# Tuning an antibody Fv against an adenosyltransferase-domain protein

The surface this antibody covers is a patch of strands and loops, rich in aromatic side chains, with polar residues between them and helical glutamates to one side. It belongs to an S-adenosyl-L-methionine hydroxide adenosyltransferase C-terminal domain-containing protein, and the sequence here may be just one domain of it.

Target sequence: MTLQNFSYEIKKLGNKKIVVGKYLFSDSFGNIITSLPEEVLNKNKIERYYLTICYKNKPMFKAKIKKCYADVKEKEFLAYVNSIGYIEVAINKANAYEFLKNKIDLTSSEFWLVYE

Starting Fv: VH: DVQLQESGPSLVKPSQTLSLTCSVTGDSVSTGYWSWIRKFPGNRLEYMGYVRNERYIAYNPSLKSRISITRDTSKNQYYLDLNSVTTEDTATYYCANTRRSYWGQGTLVTVSA VL: DIVLTQSPATLSVTPGNSVSLSCRASQSIIFLVHWYQQKSHESPRLLIKAASTRMSGIPSRFSGSGSGTDFTLSINSVETEDFGMYFCQQVFKTPYTFGGGTKLEIK

Here is the predicted structure of the unmutated complex.
């Protein structure tokens, strides 16, 4: 019996490290819960990160990481640590799952956490 | 350190509204998720719901018609209102932070005629 | 709602011995289960998040394991301070339901 791996991995891109997470599930609001736990973030520099949603090795969408729920432009992606301690992706004033389900396959997508 | 403190009445009559306040120090209710949980006699815990902001609120469906969870960022407090209580709502009520790593001390609310 | 079934309801143990507490979910919750300890007259304390991640300040004798529907909290070499109630909670789907608890008591 093989347990399904819902963890994250660290990859090197040149001189930098990125943390690669996977799709876990969508909540009742259509927000996307990733496998990236808050422990991979530097707590003092959260807003220096961004998240890239990658599908078939192609960067498709980018979300800024927010420490607090500050306004972003309508229909813009944002990401933050959610109520269970994982990085969650939302679209301001829209449903992220509904937007994404017709554009990419979330179950085969990657979420790249990048430190600027 | 983060501290949470519940306050409100310890006795409520049936059909009234139970109103509780959670006062938070060491963290801001303007960020994160803020929960209410209750513990019934007999050691059963029930997750009641959370609030993050005006857009992101989740309630236990069993309470949906009766529950309201709100916040006041200027006072750094958040609130529970539970309408139309019955004796079945007698419980110890806890407030808890985003990841439930900090809990208030709990407050016993008895619903009795 | 997702039902969590904890067993046994009561577990009597002599300090120094090891125990395992079970939590079974009515459907897969991947690994999204938390474990809490609650001693008499205290609030619950989060021990383990996400099945296996021990919280800061929690002794290493506590560990969690499992995935899917079957989860275990293990206490290696129980100490007298460990007696009390233990609850699991699923954090996969609202409402974030709790198990019925296991009472750990001195034998």
């Amino acid at each position: 019996m093989t347990l399904q791996n819902f963890s994250y991995e660290i990859k090197k891109l040149g001189n930098k490290k990125i943390v690669v997470g996977k799709y876990l599930f969508s909540d009742s609001f259509g927000n996307i819960i990733t496998s990236l736990p808050e422990e991979v973030l530097n707590k003092n520099k959260i807003e220096r990160y961004y998240l890239t949603i990658c599908y078939k090795n192609k960067p498709m969408f980018k979300a800024k990481i927010k420490k607090c729920y500050a306004d972003v432009k309508e229909k813009e992606f944002l990401a933050y640590v959610n109520s269970i301690g994982y990085i969650e992706v939302a679209i301001n004033k829209a449903n992220a799952y509904e937007f994404l389900k017709n554009k990419i396959d979330l179950t085969s997508s990657e979420f790249w956490l990048v430190y600027e | 350190d983060v501290q949470l403190q519940e306050s409100g009445p310890s006795l409520v009559k049936p059909s009234q509204t139970l109103s509780l306040t959670c006062s938070v120090t060491g963290d801001s209710v303007s960020t994160g998720y803020w929960s209410w949980i209750r513990k019934f006699p007999g050691n059963r815990l029930e997750y009641m719901g959370y609030v993050r902001n005006e857009r992101y609120i989740a309630y236990n469906p069993s309470l949906k018609s009766r529950i309201s969870i709100t916040r006041d960022t200027s006072k750094n407090q958040y609130y529970l209102d539970l309408n139309s209580v019955t004796t079945e709502d007698t419980a110890t009520y806890y407030c808890a932070n985003t990841r439930r790593s900090y809990w208030g001390q709990g407050t016993l609310v008895t619903v009795s005629a | 709602d997702i039902v969590l079934t904890q067993s046994p309801a009561t577990l009597s143990v002599t300090p120094g011995n090891s125990v395992s507490l079970s939590c079974r979910a009515s459907q897969s919750i991947i690994f999204l289960v938390h474990w809490y300890q609650q001693k008499s007259h205290e609030s619950p304390r989060l021990l383990i998040k996400a099945a296996s991640t021990r919280m800061s300040g929690i002794p290493s004798r506590f560990s969690g394991s499992g995935s899917g529907t079957d989860f275990t909290l293990s206490i290696n070499s129980v100490e007298t301070e460990d007696f009390g109630m233990y609850f699991c909670q699923q954090v996969f789907k609202t409402p974030y339901t709790f198990g019925g608890g296991t009472k750990l008591e001195i034998k």

Every structure and binding verdict here comes from computational prediction, with nothing measured. Numbering is sequential along each chain, so it may differ from standard antibody schemes. Each round is compared with the baseline, meaning the best design so far.

## Round 1: light-chain Lys49→Asp

The thing to know about light-chain Lys49→Asp is that it greatly weakens the predicted interaction with the target. Although it is a framework residue, the lysine forms salt bridges with target Glu38 and Glu39. With aspartate there, the Fv cannot be placed reliably on the target. The likely cause is charge reversal, which swaps attraction for repulsion beside an acidic helix. The lysine stays.

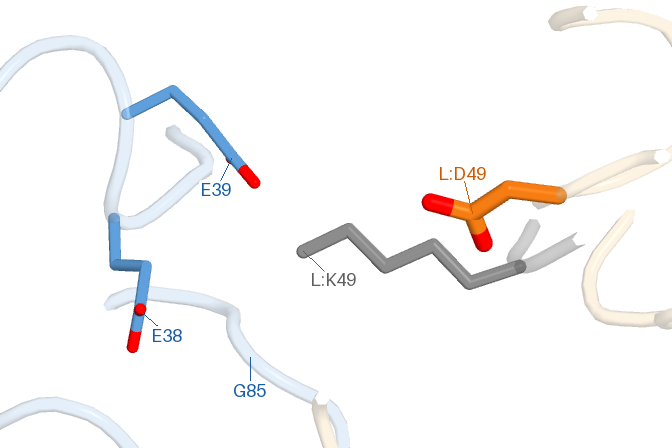
Light-chain Lys49→Asp, with the old side chain in gray, the new one in orange, and target Glu38, Glu39 and Gly85 in blue. In every panel, a dashed line is a polar contact in that particular model; a bond that most other predictions lack is treated as absent in the text.

## Round 2: heavy-chain Ser101→Asn

With heavy-chain Ser101→Asn, the predicted hold of the binder on the target tightens. This CDR-H3 position makes no consistent contact with the target as either serine or asparagine, so the contacts do not explain the gain. The mutation joins the baseline.

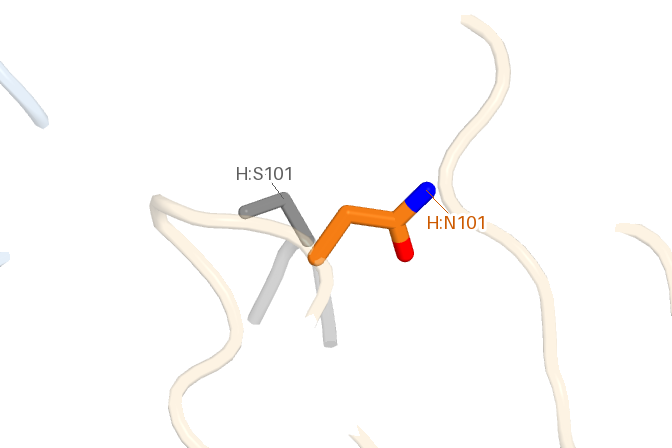
Heavy-chain Ser101→Asn, with no target residue near enough to draw.

## Round 3: heavy-chain Tyr33→Phe

What heavy-chain Tyr33→Phe produces is weaker predicted binding. Either ring at this CDR-H1 position rests against target Asn82 and Ser83, and only the hydroxyl is removed. Elsewhere, however, heavy-chain Arg55 loses its hydrogen bond to target Asn92, so the cost may be indirect. The baseline is unchanged.

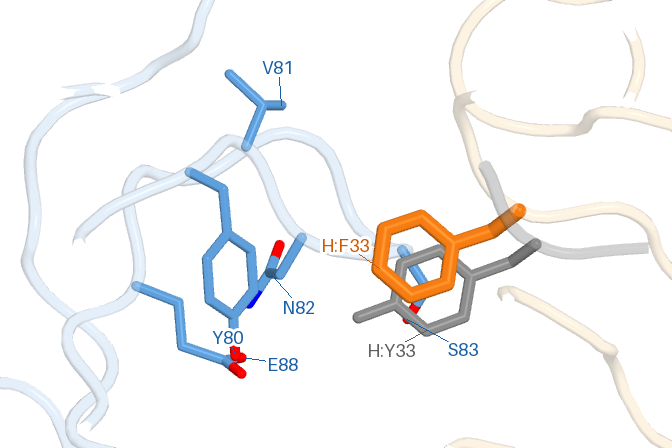
Heavy-chain Tyr33→Phe beside target Tyr80, Asn82, Ser83 and Glu88.

## Round 4: light-chain Ile30→Phe

The thing to know about light-chain Ile30→Phe is that it weakens the modelled interaction. The CDR-L1 isoleucine leans on target Phe6, while the variant has no dependable bound arrangement to inspect. Both side chains are hydrophobic, so the ring's greater bulk or different shape may be the problem. Isoleucine is retained.

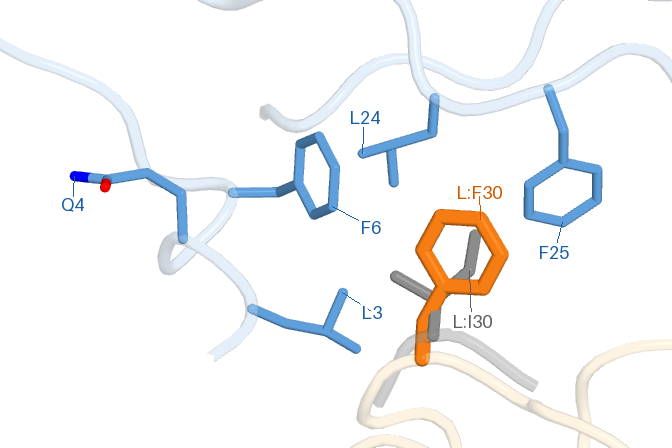
Light-chain Ile30→Phe near target Phe6, Leu24 and Phe25.

## Round 5: heavy-chain Tyr33→Gln + light-chain Phe31→Val + light-chain Val91→Met

With heavy-chain Tyr33→Gln + light-chain Phe31→Val + light-chain Val91→Met, the computed hold on the target loosens sharply. In the baseline, heavy-chain Tyr33 lies against target Asn82 and Ser83. Light-chain Phe31, in CDR-L1, meets target Phe6, Leu24 and Tyr86, and light-chain Val91, in CDR-L3, touches target Ile84.

No trustworthy complex emerges for the variant. Removing aromatic rings from both chains while lengthening a compact side chain plausibly spoils the fit, but no single mutation can be blamed. None is kept.

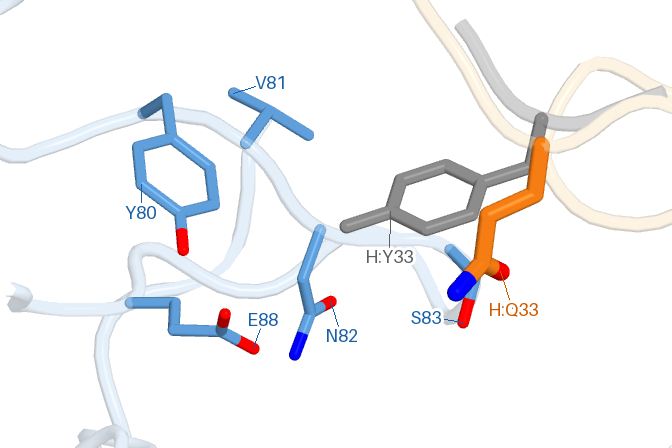
Heavy-chain Tyr33→Gln, with the variant overlaid on the earlier design's pose, near target Tyr80, Asn82 and Ser83.

## Round 6: heavy-chain Arg52→Phe + heavy-chain Arg55→Asn + light-chain Phe31→Val

What heavy-chain Arg52→Phe + heavy-chain Arg55→Asn + light-chain Phe31→Val produces is far weaker predicted binding. Both CDR-H2 arginines lie against target Tyr69. Heavy-chain Arg52 also contacts and hydrogen-bonds to target Tyr80, while heavy-chain Arg55 bonds to target Asn92.

The variant's position on the target is uncertain. Both this round and the previous one take the light-chain Phe31 ring away from target Phe6, Leu24 and Tyr86, which makes that mutation a suspect without isolating it. The baseline stands.

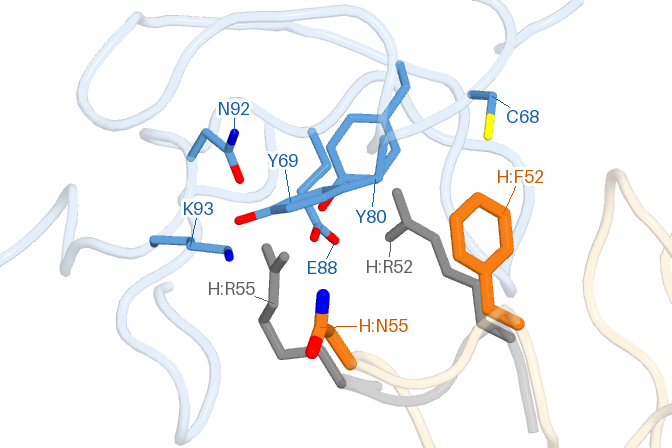
Heavy-chain Arg52→Phe + Arg55→Asn near target Tyr69, Tyr80, Asn92 and Lys93.

## Round 7: heavy-chain Tyr33→Phe + Arg52→Phe + Tyr56→Gln

The thing to know about heavy-chain Tyr33→Phe + Arg52→Phe + Tyr56→Gln is that it strengthens the predicted interaction. Heavy-chain Phe33 still meets target Asn82 and Ser83 and now reaches Tyr80 too. Heavy-chain Phe52 gives up the arginine's hydrogen bond but sets an aromatic ring against target Tyr69 and Tyr80.

Also in CDR-H2, the old Tyr56 touches target Phe29 and Tyr69 and hydrogen-bonds to the latter. Glutamine keeps the Phe29 contact and bonds to target Asn31 and Tyr80, as suits an amide that can both donate and accept. Heavy-chain Ala58 also comes into contact with target Phe29.

All three mutations enter the baseline, although Tyr33→Phe alone is a setback in round 3. Its companions may either outweigh that cost or change its surroundings.

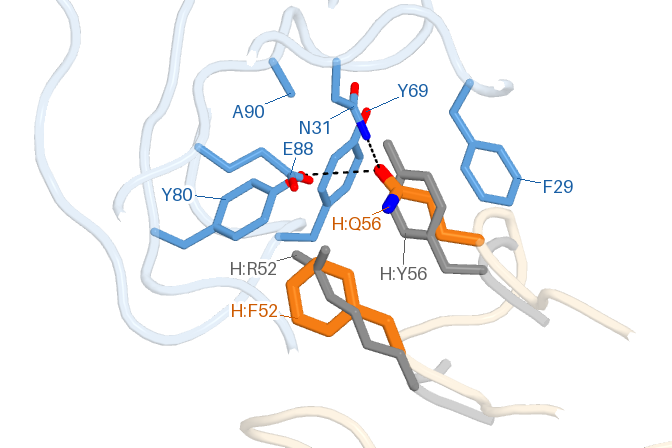
Heavy-chain Tyr56→Gln + Arg52→Phe among target Phe29, Asn31, Tyr69, Tyr80 and Glu88.

## Round 8: heavy-chain Ala58→Leu

With heavy-chain Ala58→Leu, the modelled hold on the target tightens. The CDR-H2 alanine already touches target Phe29, and leucine probably covers more of that ring with its larger hydrophobic side chain. Heavy-chain Tyr50 also gains a contact with target Ser83. Leucine is carried forward.

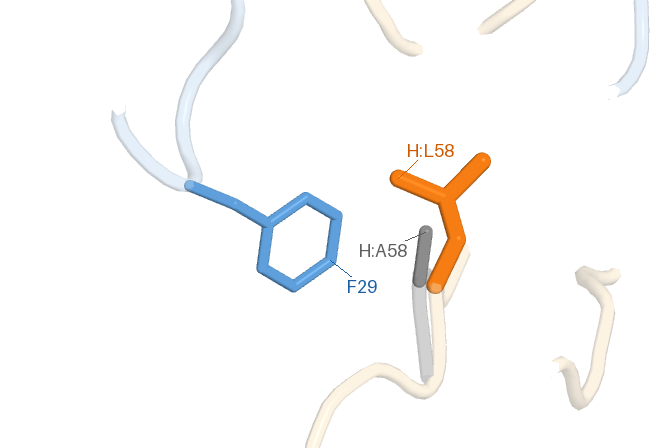
Heavy-chain Ala58→Leu beside target Phe29.

## Round 9: heavy-chain Phe52→Val

What heavy-chain Phe52→Val produces is much weaker computed binding. Phenylalanine contacts target Tyr69 and Tyr80, whereas valine touches Cys68 instead, and the Fv shifts on the target. Heavy-chain Phe33, Asn53 and Arg55 lose their respective contacts with target Tyr80, Tyr69 and Lys93.

Heavy-chain Gln56 and Arg99 pick up hydrogen bonds to the backbone of target Tyr69 and Asn82, respectively, but these apparently do not compensate. Valine seems too short to span the target tyrosines as arginine and phenylalanine do. Phenylalanine stays.

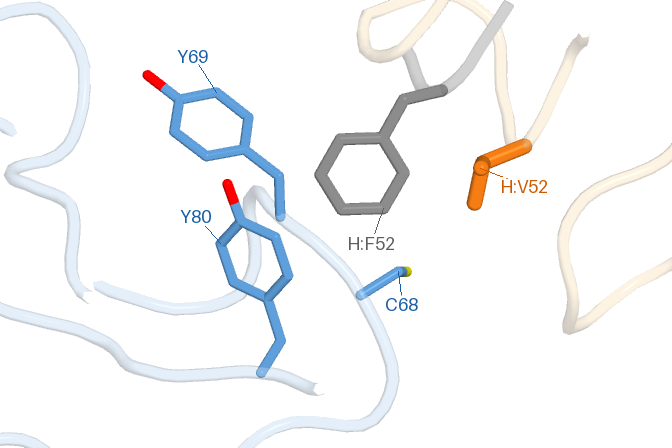
Heavy-chain Phe52→Val with target Cys68, Tyr69 and Tyr80.

## Round 10: light-chain Ala50→Leu

The thing to know about light-chain Ala50→Leu is that it is expected to weaken the interaction. Both side chains at this CDR-L2 position touch target Tyr86, so the contacts offer no clear cause. Space may simply be tighter here than at heavy-chain position 58, where the same substitution helps. Alanine remains.

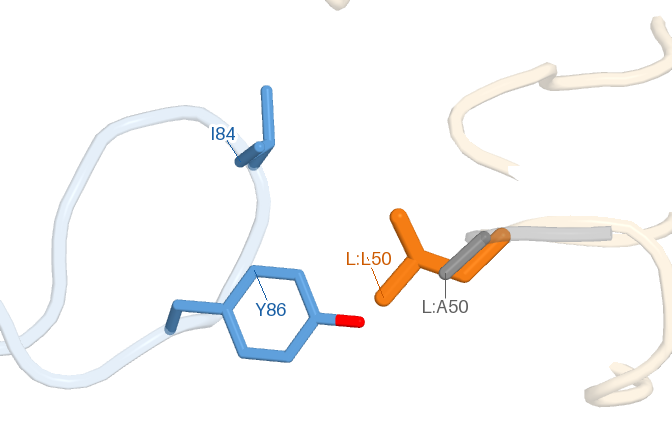
Light-chain Ala50→Leu next to target Ile84 and Tyr86.

## Round 11: heavy-chain Gln56→Tyr

With heavy-chain Gln56→Tyr, the predicted hold on the target loosens greatly. Glutamine rests on target Phe29 and hydrogen-bonds to target Asn31, and restoring the original tyrosine leaves no convincing bound structure.

This reversal isolates one mutation from round 7 and shows that it matters in the current baseline. Tyrosine is accommodated in earlier designs, so its ring may fit poorly only now that heavy-chain Phe52 and Leu58 share the loop. Glutamine is kept.

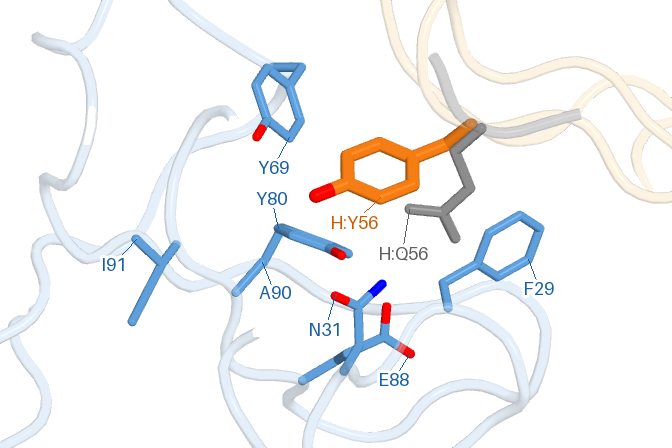
Heavy-chain Gln56→Tyr, with the variant superimposed on the earlier design's pose, near target Phe29, Asn31, Tyr69 and Tyr80.

## Round 12: light-chain Ile30→Lys

What light-chain Ile30→Lys produces is weaker modelled binding. Lysine preserves the contact with target Phe6 and adds a hydrogen bond to the backbone of target Leu24. That bond may not repay the cost of confining a flexible, charged side chain beside hydrophobic residues. Together with round 4, this suggests a preference for a compact aliphatic group, and isoleucine stays.

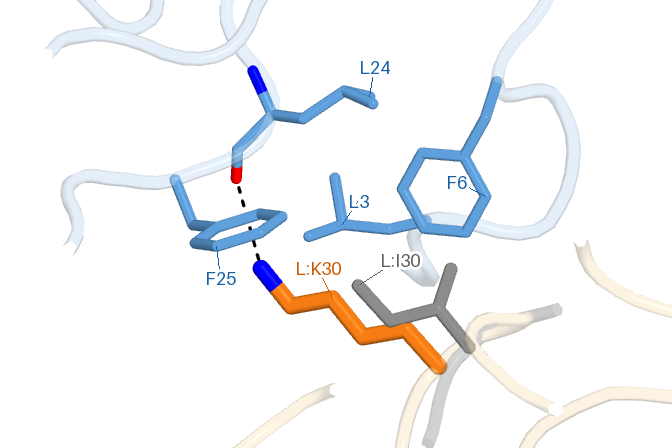
Light-chain Ile30→Lys beside target Leu3, Phe6, Leu24 and Phe25.

## Round 13: light-chain Tyr96→Arg

The thing to know about light-chain Tyr96→Arg is that it strengthens the computed interaction. The CDR-L3 tyrosine has no lasting contact with the target, whereas arginine hydrogen-bonds to target Ser83. Its long, flexible side chain, tipped with donors, probably bridges a gap that the rigid ring cannot. Arginine joins the baseline.

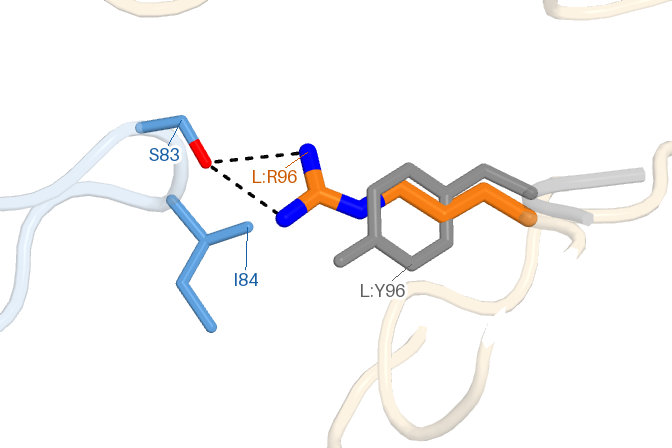
Light-chain Tyr96→Arg near target Ser83 and Ile84.

## Round 14: heavy-chain Phe33→Met

With heavy-chain Phe33→Met, the expected hold on the target loosens sharply. Methionine touches target Tyr80, Asn82 and Ser83 just as phenylalanine does, but heavy-chain Gln56 loses a hydrogen bond to target Glu88. A flat, rigid ring may support the neighbouring polar contacts better than a flexible thioether can. The baseline keeps phenylalanine.

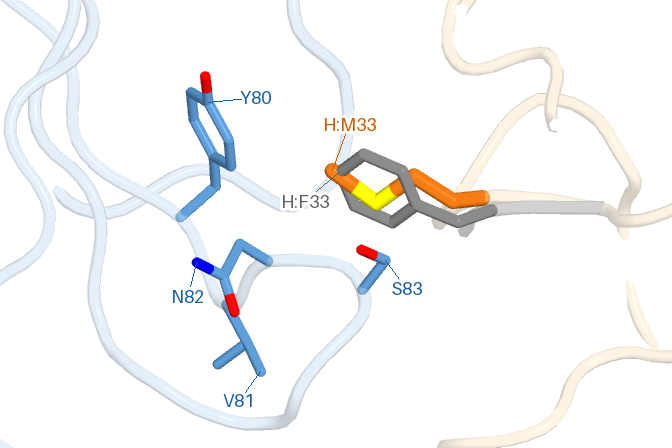
Heavy-chain Phe33→Met with target Tyr80, Val81, Asn82 and Ser83.

## Round 15: light-chain Ser52→Phe

What light-chain Ser52→Phe produces is essentially unaltered predicted binding. Neither side chain at this CDR-L2 position engages the target consistently, which probably explains the indifference. Heavy-chain Arg55 comes close to the similarly charged target Lys93, with no evident net penalty. Serine is retained.

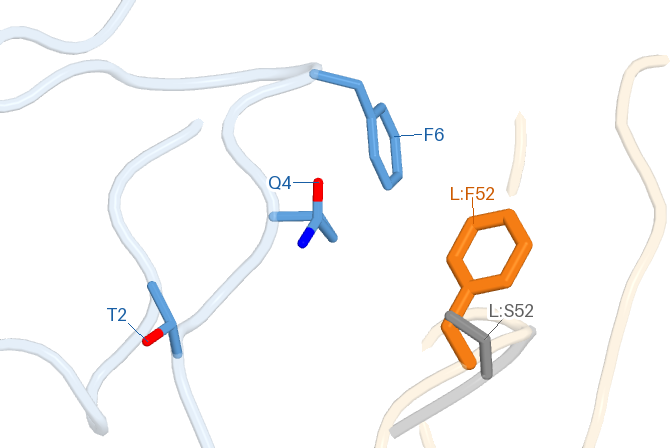
Light-chain Ser52→Phe with target Thr2, Gln4 and Phe6.

## Round 16: light-chain Arg96→Gln

The thing to know about light-chain Arg96→Gln is that it weakens the predicted interaction. The hydrogen bond to target Ser83 disappears, and glutamine finds no stable partner on the target. Since glutamine and tyrosine can both donate hydrogen bonds, arginine's advantage probably lies in its reach, and perhaps its charge. Arginine stays.

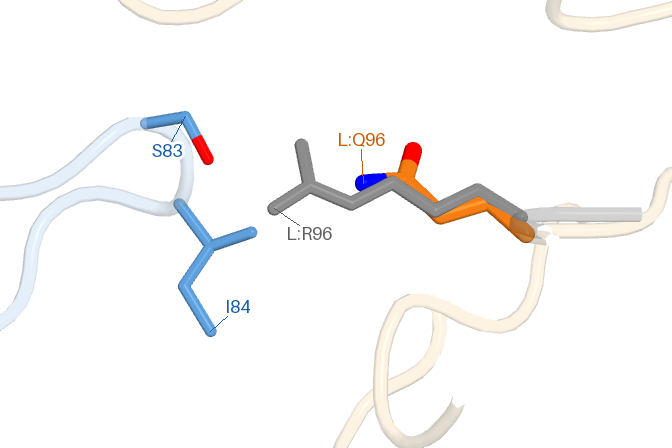
Light-chain Arg96→Gln beside target Ser83 and Ile84.

## The resulting design and what this target wants

The best design is the baseline set in round 13, which is predicted to bind far better than the starting Fv. It carries heavy-chain Tyr33→Phe + Arg52→Phe + Tyr56→Gln + Ala58→Leu + Ser101→Asn, together with light-chain Tyr96→Arg.

Final Fv: VH: DVQLQESGPSLVKPSQTLSLTCSVTGDSVSTGFWSWIRKFPGNRLEYMGYVFNERQILYNPSLKSRISITRDTSKNQYYLDLNSVTTEDTATYYCANTRRNYWGQGTLVTVSA VL: DIVLTQSPATLSVTPGNSVSLSCRASQSIIFLVHWYQQKSHESPRLLIKAASTRMSGIPSRFSGSGSGTDFTLSINSVETEDFGMYFCQQVFKTPRTFGGGTKLEIK

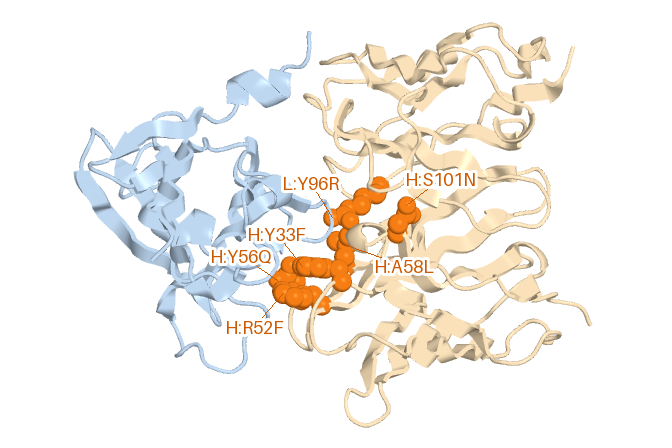
The whole final complex, with the target in pale blue, the binder in pale orange, and side chains that differ from the start as orange spheres.

On the heavy chain, the predictions favor aromatic rings at positions 33 and 52, around target Tyr80, and leucine at 58 against target Phe29. Alongside these they favor glutamine at 56, which in the final model hydrogen-bonds to target Asn31, Tyr69, Tyr80 and Glu88. Heavy-chain Asn101 is also preferred, for no visible reason.

On the light chain, they favor a positive side chain at 49, facing target Glu38 and Glu39, and arginine at 96 to reach target Ser83. Light-chain Phe31, Leu32, Val91 and Phe92 cover the hydrophobic patch of target Leu24, Phe25, Ile84 and Tyr86, and heavy-chain Arg99 pairs with target Glu38, though none of these binder residues is tested alone.

The predictions argue against an acid facing the target's helical glutamates, replacing the heavy-chain rings at 33 and 52 with aliphatic side chains, and restoring tyrosine at heavy-chain 56 in the remodelled loop. They also disfavor extra bulk at light-chain 50 and a ring or a positive charge at light-chain 30.